Student: The target is the molybdopterin synthase sulfur carrier subunit from Gammaproteobacteria.

Target sequence: MTALTVRFFASLRETVGVAEFDVEVDPPTLAGLRSALATRLTPEQFRAIDVADVRIAVNQAIVQGETPLRPGDEVAFLPRVTGG

Starting minibinder: SEIKELLKYLKLLFQLYQQGEIESIKAIVESLMSFDRSANYSAEAIDELIDSIKKDKELRKEIKKNPKEFKEIFKELKKWKKQQ

This is the structural model for those sequences.
């Protein structure tokens, strides 16, 4: 199990109800994090973050695809940005 | 603090813009100003955000590299300030 901080920005903060929380992840990958969040969040909350439009950053760097994670990493979720 | 969270969000939004995932500077600023629907960003808060952007170590480097883009960011933030 790998301890991570997850962080939610903008509308995702509102949907999840908190800006951040710690989570234990196994395996230490984005897929493992997805599985942990599916358990921790309500179905409605999970659906909001588990969409292709949501972007992911690890330690303040936007990532694409699978990424190995380390203890203490911060994984941030950002909503898709569209014009107003 | 809320300002620190907004700076983190701006850094990520600008990365998405540079990667072609966000189409315009206006969209960055609109997303930044919609960060928390319950928050009411006063003219004073927007001034503090502008000052904080200019003082942040990482964002100062981005301003030097991307002066036209950040001039536009400040212009858009000032438009939001006038609506207050």
């Amino acid at each position: 199990m790998t301890a991570l901080t997850v962080r939610f920005f903008a509308s995702l903060r509102e949907t999840v109800g908190v800006a951040e929380f710690d989570v234990e992840v196994d395996p230490p990958t984005l897929a493992g994090l997805r599985s942990a969040l599916a358990t921790r969040l309500t179905p409605e909350q999970f659906r909001a973050i588990d969409v292709a439009d949501v972007r992911i950053a690890v330690n303040q760097a936007i990532v694409q695809g699978e990424t190995p994670l380390r203890p203490g990493d911060e994984v941030a979720f950002l909503p898709r940005v569209t014009g107003g | 603090s809320e300002i620190k969270e907004l700076l983190k969000y701006l850094k990520l939004l600008f990365q998405l813009y540079q990667q072609g995932e966000i189409e315009s500077i206006k969209a960055i600023v609109e997303s930044l100003m919609s960060f928390d629907r319950s928050a009411n960003y006063s003219a004073e808060a927007i001034d503090e955000l502008i000052d904080s952007i200019k003082k942040d170590k990482e964002l100062r480097k981005e301003i030097k590299k991307n002066p036209k883009e950040f001039k536009e960011i400040f212009k858009e933030l000032k438009k939001w300030k006038k609506q207050q």

Tutor: All structures and outcomes here are predicted rather than measured, so real binding may differ.

Student: Binder L16 rests against target R55 and I62, and binder R37 forms a salt bridge with target E14. Does L16→V/R37→H weaken binding?

Tutor: Not weaker, just about equivalent in the prediction, so the start remains the baseline. V16 keeps only I62, while H37 loses the salt bridge but retains contact and a backbone hydrogen bond with E14. Those losses appear tolerable.

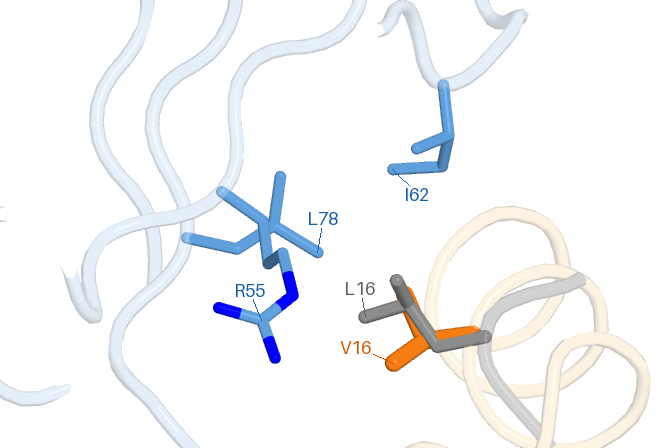
L16→V beside target R55, I62 and L78, with the old side chain gray, the new one orange and target residues blue. These views use one predicted model apiece and draw its polar contacts as dashes; only those that persist from model to model count as bonds in the text.

Student: At that same leucine, what do you predict for L16→F?

Tutor: Probably far weaker engagement. No reliable pose emerges; perhaps the ring is too bulky here.

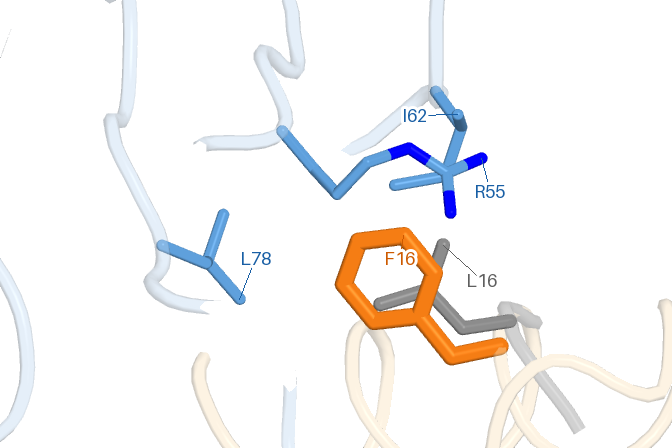
L16→F beside target R55, I62 and L78.

Student: L12, in the binder's first helix, touches target F9, A57, Q60, I62 and L78. How is binding affected by L12→M?

Tutor: Positively, as modelled, and this mutant becomes the baseline. M12 trades I62 for target A76, binder K8 gains a salt bridge with target E74, and binder Q19 hydrogen-bonds to target Q64. Flexible methionine may fit this largely hydrophobic patch better.

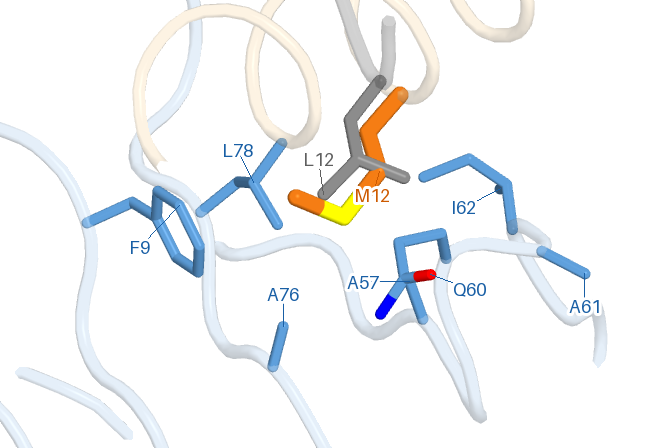
L12→M among target F9, A57, Q60, I62, A76 and L78.

Student: Binder Q19, E21 and R37 pair with target Q64, R55 and E14, respectively. Is binding worse or better with Q19→N/E21→Y/R37→N?

Tutor: Far worse, by prediction. N19 loses steady contact, Y21 lies against R55 and hydrogen-bonds to Q64, and N37 hydrogen-bonds to E14. Neutral contacts may not replace the lost salt bridges.

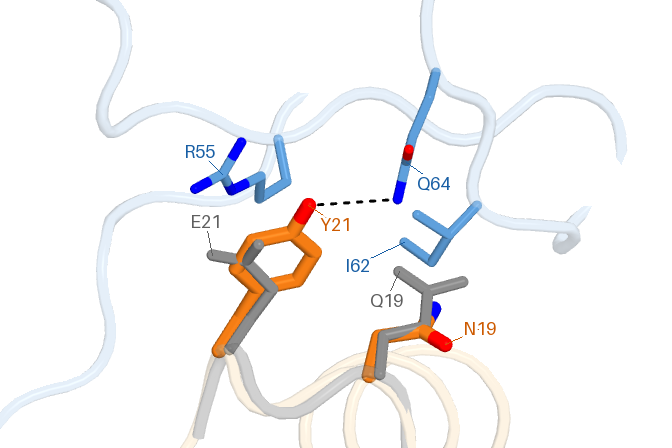
Q19→N/E21→Y near target R55, I62 and Q64.

Student: Binder E5 and R37 form salt bridges with target R7 and E14. Does E5→N/R37→K make a weaker binder?

Tutor: Yes, it is predicted to be weaker. N5 only hydrogen-bonds to R7, and K37 hardly reaches E14. Either lost charge pair could be responsible.

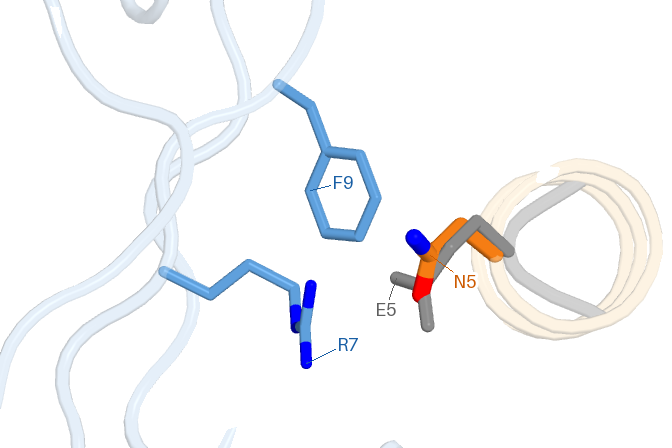
E5→N beside target R7 and F9.

Student: Binder K8 touches target Q60 and pairs with E74, but lies near the target's positive R7. What would K8→Y do?

Tutor: Probably weaken engagement. Y8 contacts target R7, F9, Q60 and A76 and hydrogen-bonds to E74. The salt bridge seems worth more than the added packing.

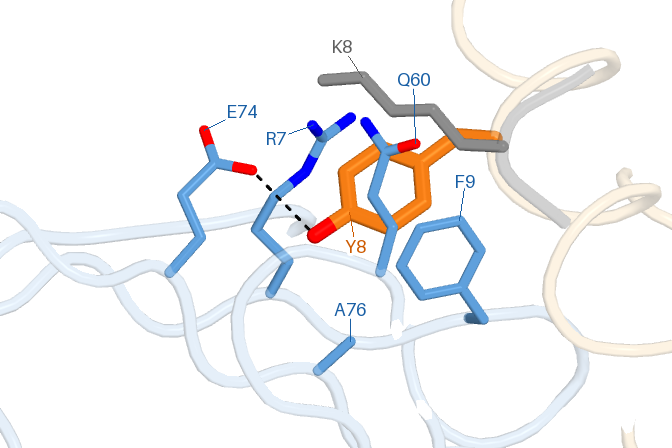
K8→Y among target R7, F9, Q60, E74 and A76.

Student: In the binder's loops, E21, I22 and R37 meet target R55, V81 and E14. How does E21→V/I22→L/R37→K affect binding?

Tutor: Very negatively, as computed. L22 keeps V81, though binder S31 loses it. V21 touches R55 without pairing charges, and K37 only grazes E14, so lost salt bridges are again plausible culprits.

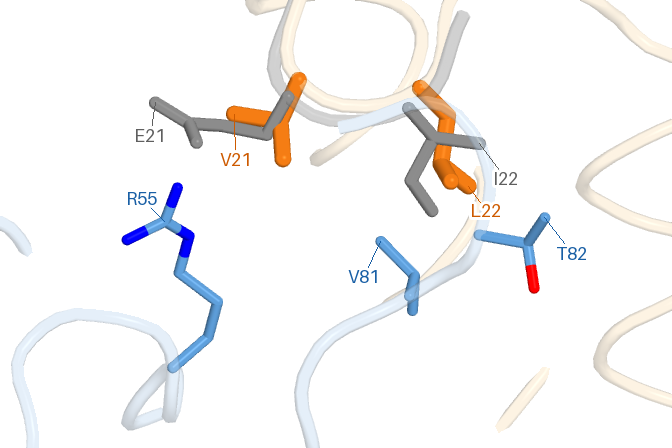
E21→V/I22→L near target R55, V81 and T82.

Student: Binder E5 pairs with target R7, and F35, in the second helix, sits against target F9 and R13. Worse or better with E5→D/F35→Y?

Tutor: Better in the prediction, making this the baseline. D5 keeps the salt bridge, and Y35 adds contact with target A10. The shorter acid or the broader packing may help.

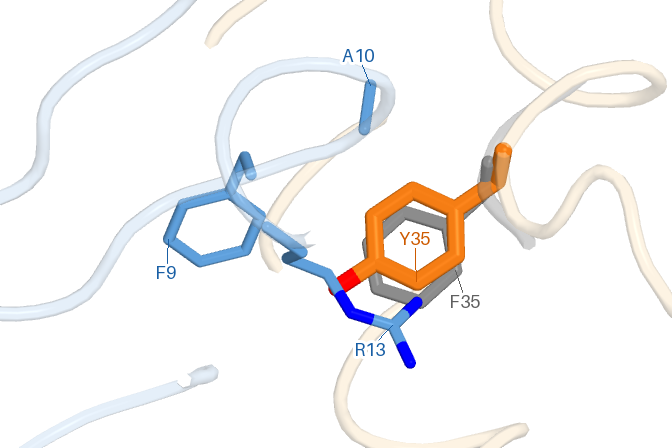
F35→Y beside target F9, A10 and R13.

Student: Binder Q15 hydrogen-bonds to the backbone of target Q60 and I62. If that new tyrosine changes too, is Q15→N/Y35→M weaker?

Tutor: Yes, weaker as modelled. N15 touches I62 but loses those bonds, perhaps being too short. M35 keeps target F9 and R13 and makes a backbone-to-backbone hydrogen bond with A10. Neither swap is isolated here.

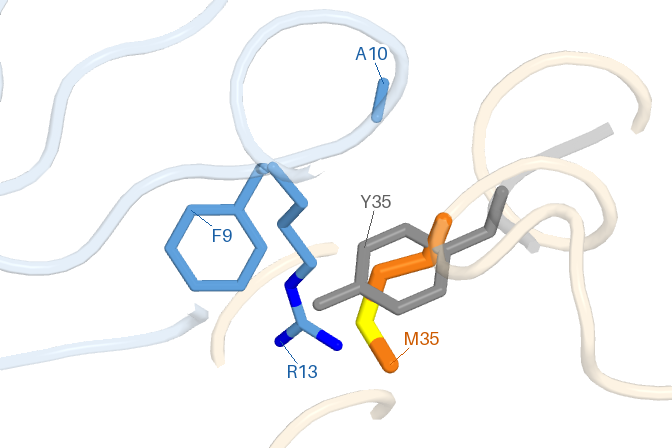
Y35→M beside target F9, A10 and R13.

Student: Binder D5 pairs with target R7, Q15 holds that backbone, and S24 skims target G83 and G84. What do you expect from D5→E/Q15→K/S24→D?

Tutor: Probably far weaker engagement. E5 keeps R7, D24 has no stable contact, and K15 bonds to the backbone of target Q60 but not I62. Binder K8 also loses target E74, so disrupted polar contacts may explain it.

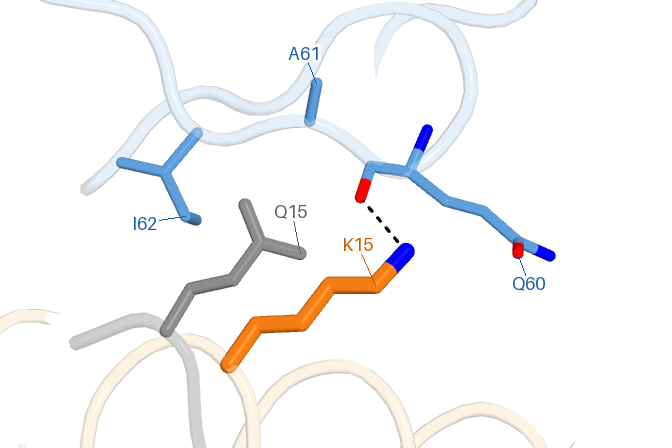
Q15→K near target Q60, A61 and I62.

Student: Binder loop residue D36 only brushes target R13 in this baseline. How is binding affected by D36→G?

Tutor: Negatively, by prediction. G36 also brushes R13, while binder Y35 gains a hydrogen bond to R13 and loses target A10. The contacts give no clear explanation; glycine may loosen the loop.

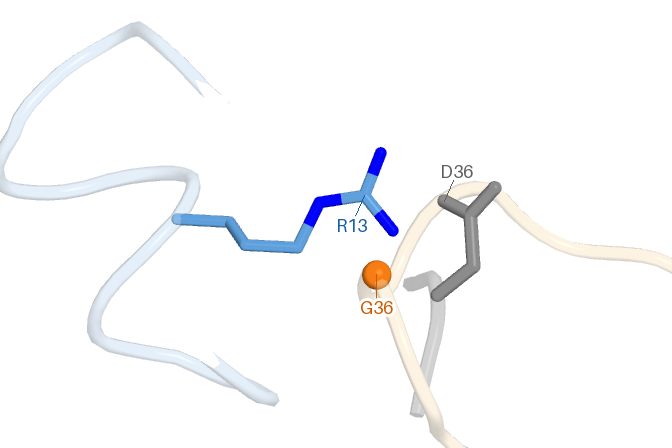
D36→G beside target R13.

Student: Y9, in the binder's first helix, covers target F9, A10 and L78. Is Y9→V worse or better?

Tutor: Much worse, as computed. V9 retains only F9, and binder K8, S31 and Y35 lose contacts too. Valine is probably too small to span this patch.

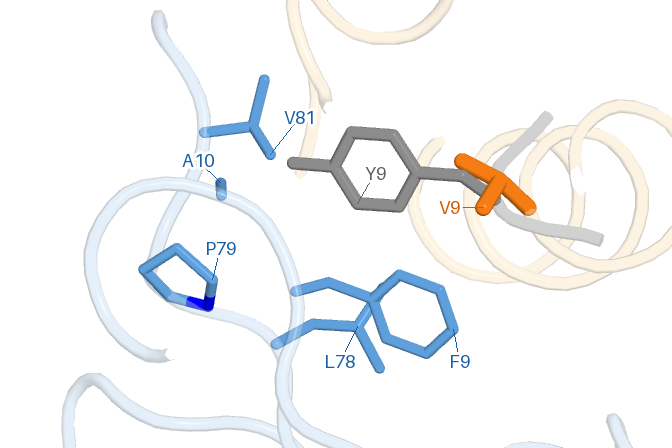
Y9→V near target F9, A10 and L78.

Student: Binder L16 meets target R55 and I62, while Y35 meets target F9, A10 and R13. Does L16→F/Y35→F weaken binding?

Tutor: Yes, greatly, in the prediction. F16 adds target L78, and F35 loses A10. Since L16→F also fares badly alone, its bulk is the likelier cause.

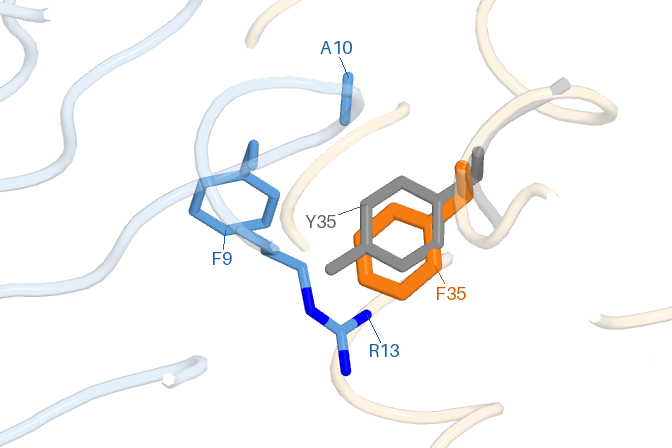
Y35→F beside target F9, A10 and R13.

Student: Binder E21 and R37 pair with target R55 and E14, and Y35 covers the target's F9 patch. What follows from E21→W/Y35→V/R37→K?

Tutor: Probably far weaker engagement. The pose shifts: W21 spreads over target D53 to R55, P79 and R80, V35 meets target R7 and F9, and K37 leaves E14. Binder D5 loses its salt bridge too. The new packing apparently cannot compensate.

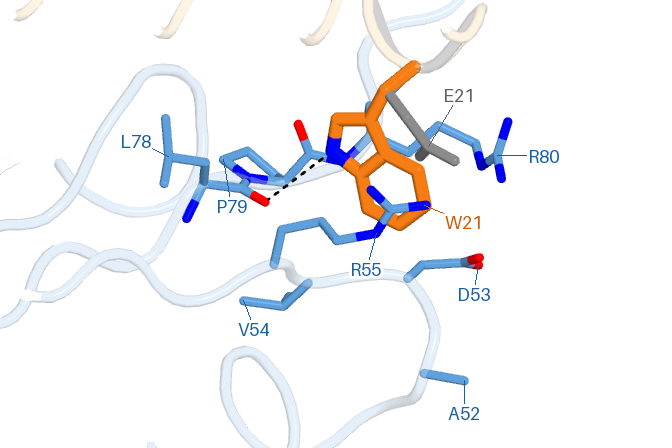
E21→W near target D53, R55, P79 and R80, with the old binder laid onto the new pose.

Student: Binder Y35 and R37 have those same baseline contacts, while K78, in the fifth helix, has no steady partner. How does Y35→M/R37→P/K78→E affect binding?

Tutor: Positively, as modelled, and this becomes the baseline. M35 touches target F9 and R13 and bonds backbone to backbone with A10. P37 nestles against target A10, R13 and E14, while E78 stays out of contact. Proline may stiffen the loop, but no single swap can take the credit.

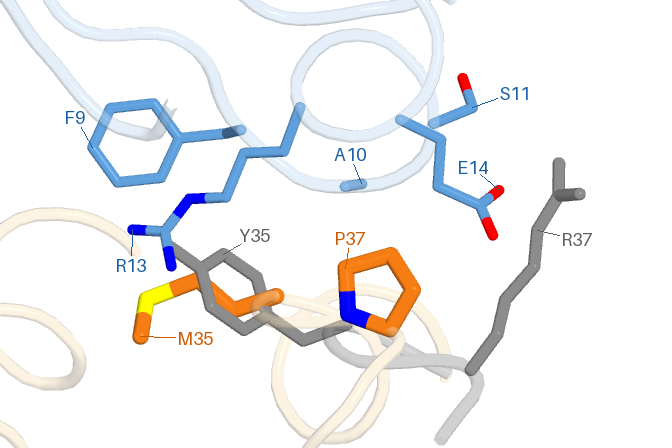
Y35→M/R37→P near target F9, A10, R13 and E14.

Student: Binder Q19 now only grazes target I62 and Q64, and D36 forms a salt bridge with target R13. Worse or better with Q19→Y/D36→E?

Tutor: Neither; predicted binding is about unchanged, and the baseline stays. Y19 leans on I62, and E36 preserves the bridge, suggesting either acid serves.

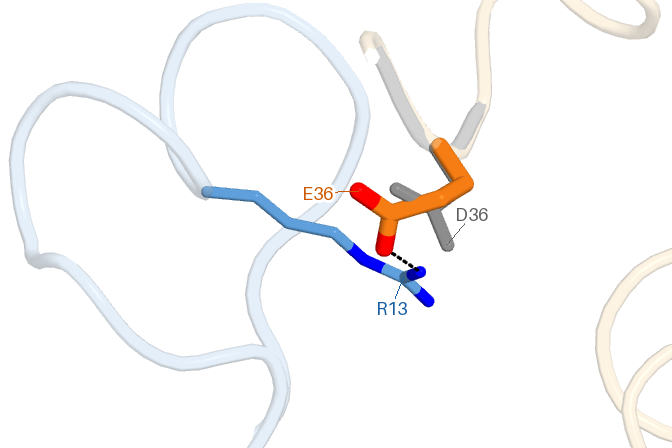
D36→E beside target R13.

Student: Binder E30 skims target G84, and M35 holds target F9, A10 and R13. With that same glutamine swap, is Q19→Y/E30→D/M35→S weaker?

Tutor: Yes, it is expected to be weaker. Y19 again meets I62, D30 has no steady partner, and S35 scarcely reaches A10 and R13. Binder P37 also loses A10. Removing methionine's packing seems the likeliest cause.

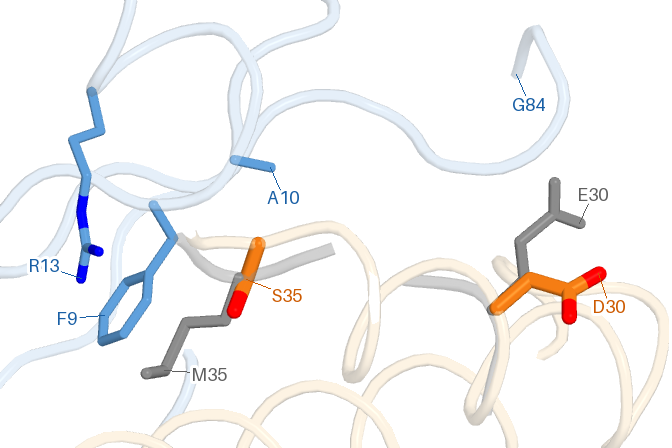
E30→D/M35→S near target F9, A10, R13 and G84.

Student: S34, in the binder's second helix, lightly touches target A10. What do you predict for S34→I?

Tutor: Probably no real change in engagement, so the baseline holds. I34 still only grazes A10, and binder M35 loses target R13. Position 34 seems peripheral.

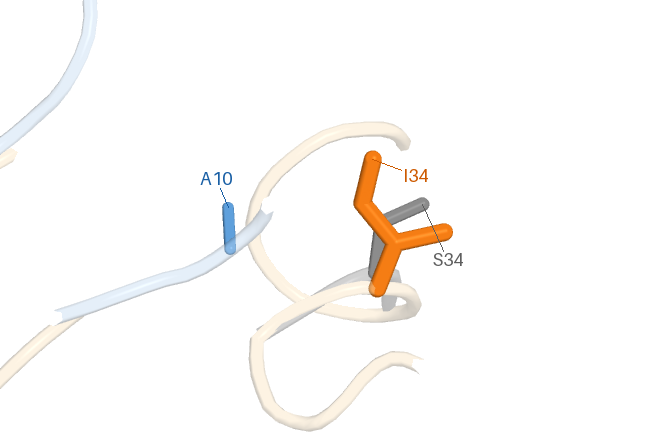
S34→I beside target A10.

Student: Binder D5 and E21 pair with target R7 and R55, and I22 rests on target V81. How is binding affected by D5→W/E21→K/I22→F?

Tutor: Very negatively, by prediction, with no trustworthy pose to inspect. Removing both acids and putting a positive charge near R55 are plausible causes, as is the added bulk.

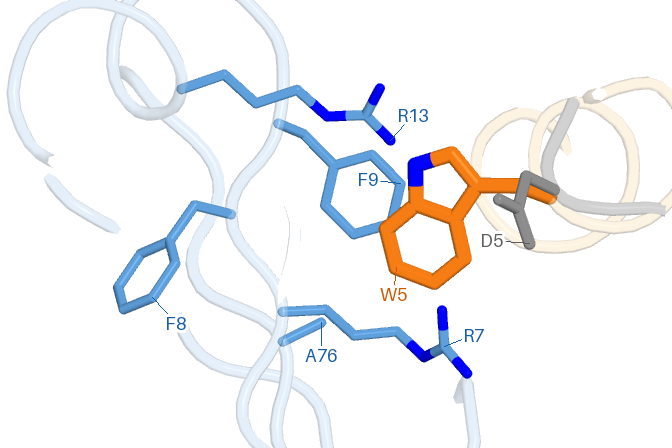
D5→W near target R7, F9 and R13, with the mutant laid onto the baseline's pose.

Student: Which design ranks best overall?

Tutor: The one carrying E5→D/L12→M/F35→M/R37→P/K78→E. It is predicted to be far better than the start, with a confidently modelled interface.

Its sequence: SEIKDLLKYLKMLFQLYQQGEIESIKAIVESLMSMDPSANYSAEAIDELIDSIKKDKELRKEIKKNPKEFKEIFKELEKWKKQQ

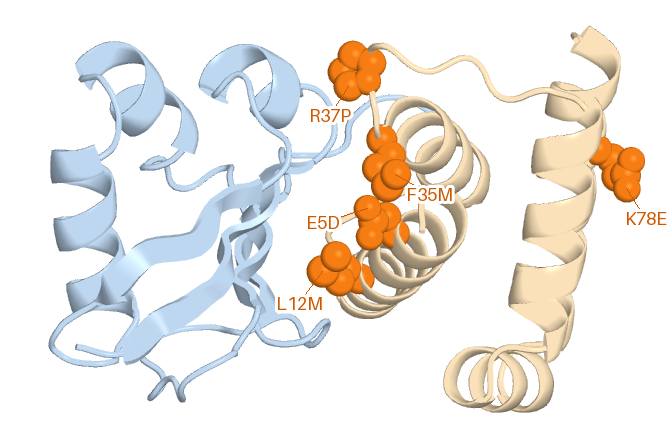
The whole final complex, with the target pale blue, the binder pale orange and side chains that differ from the start as orange spheres.

Student: What does this target want from a binder?

Tutor: The predictions favor hydrophobic cover for target F9, A57, A76 and L78, supplied by a large ring at binder position 9 and methionine at 12. Binder L16 and I22 extend the packing to target I62 and V81. Methionine or an aromatic residue suits 35, and proline at 37 fits against target A10, R13 and E14, though that evidence comes from combined swaps.

Around this core, they favor acids at binder 5, 21 and 36 facing target R7, R55 and R13, lysine at 8 for target E74, and glutamine at 15 to reach the backbone of target Q60 and I62. They disfavor phenylalanine at 16, small side chains at 9 or 35, glycine at 36, and giving up the salt bridges at 5, 8 or 21, even for more contact.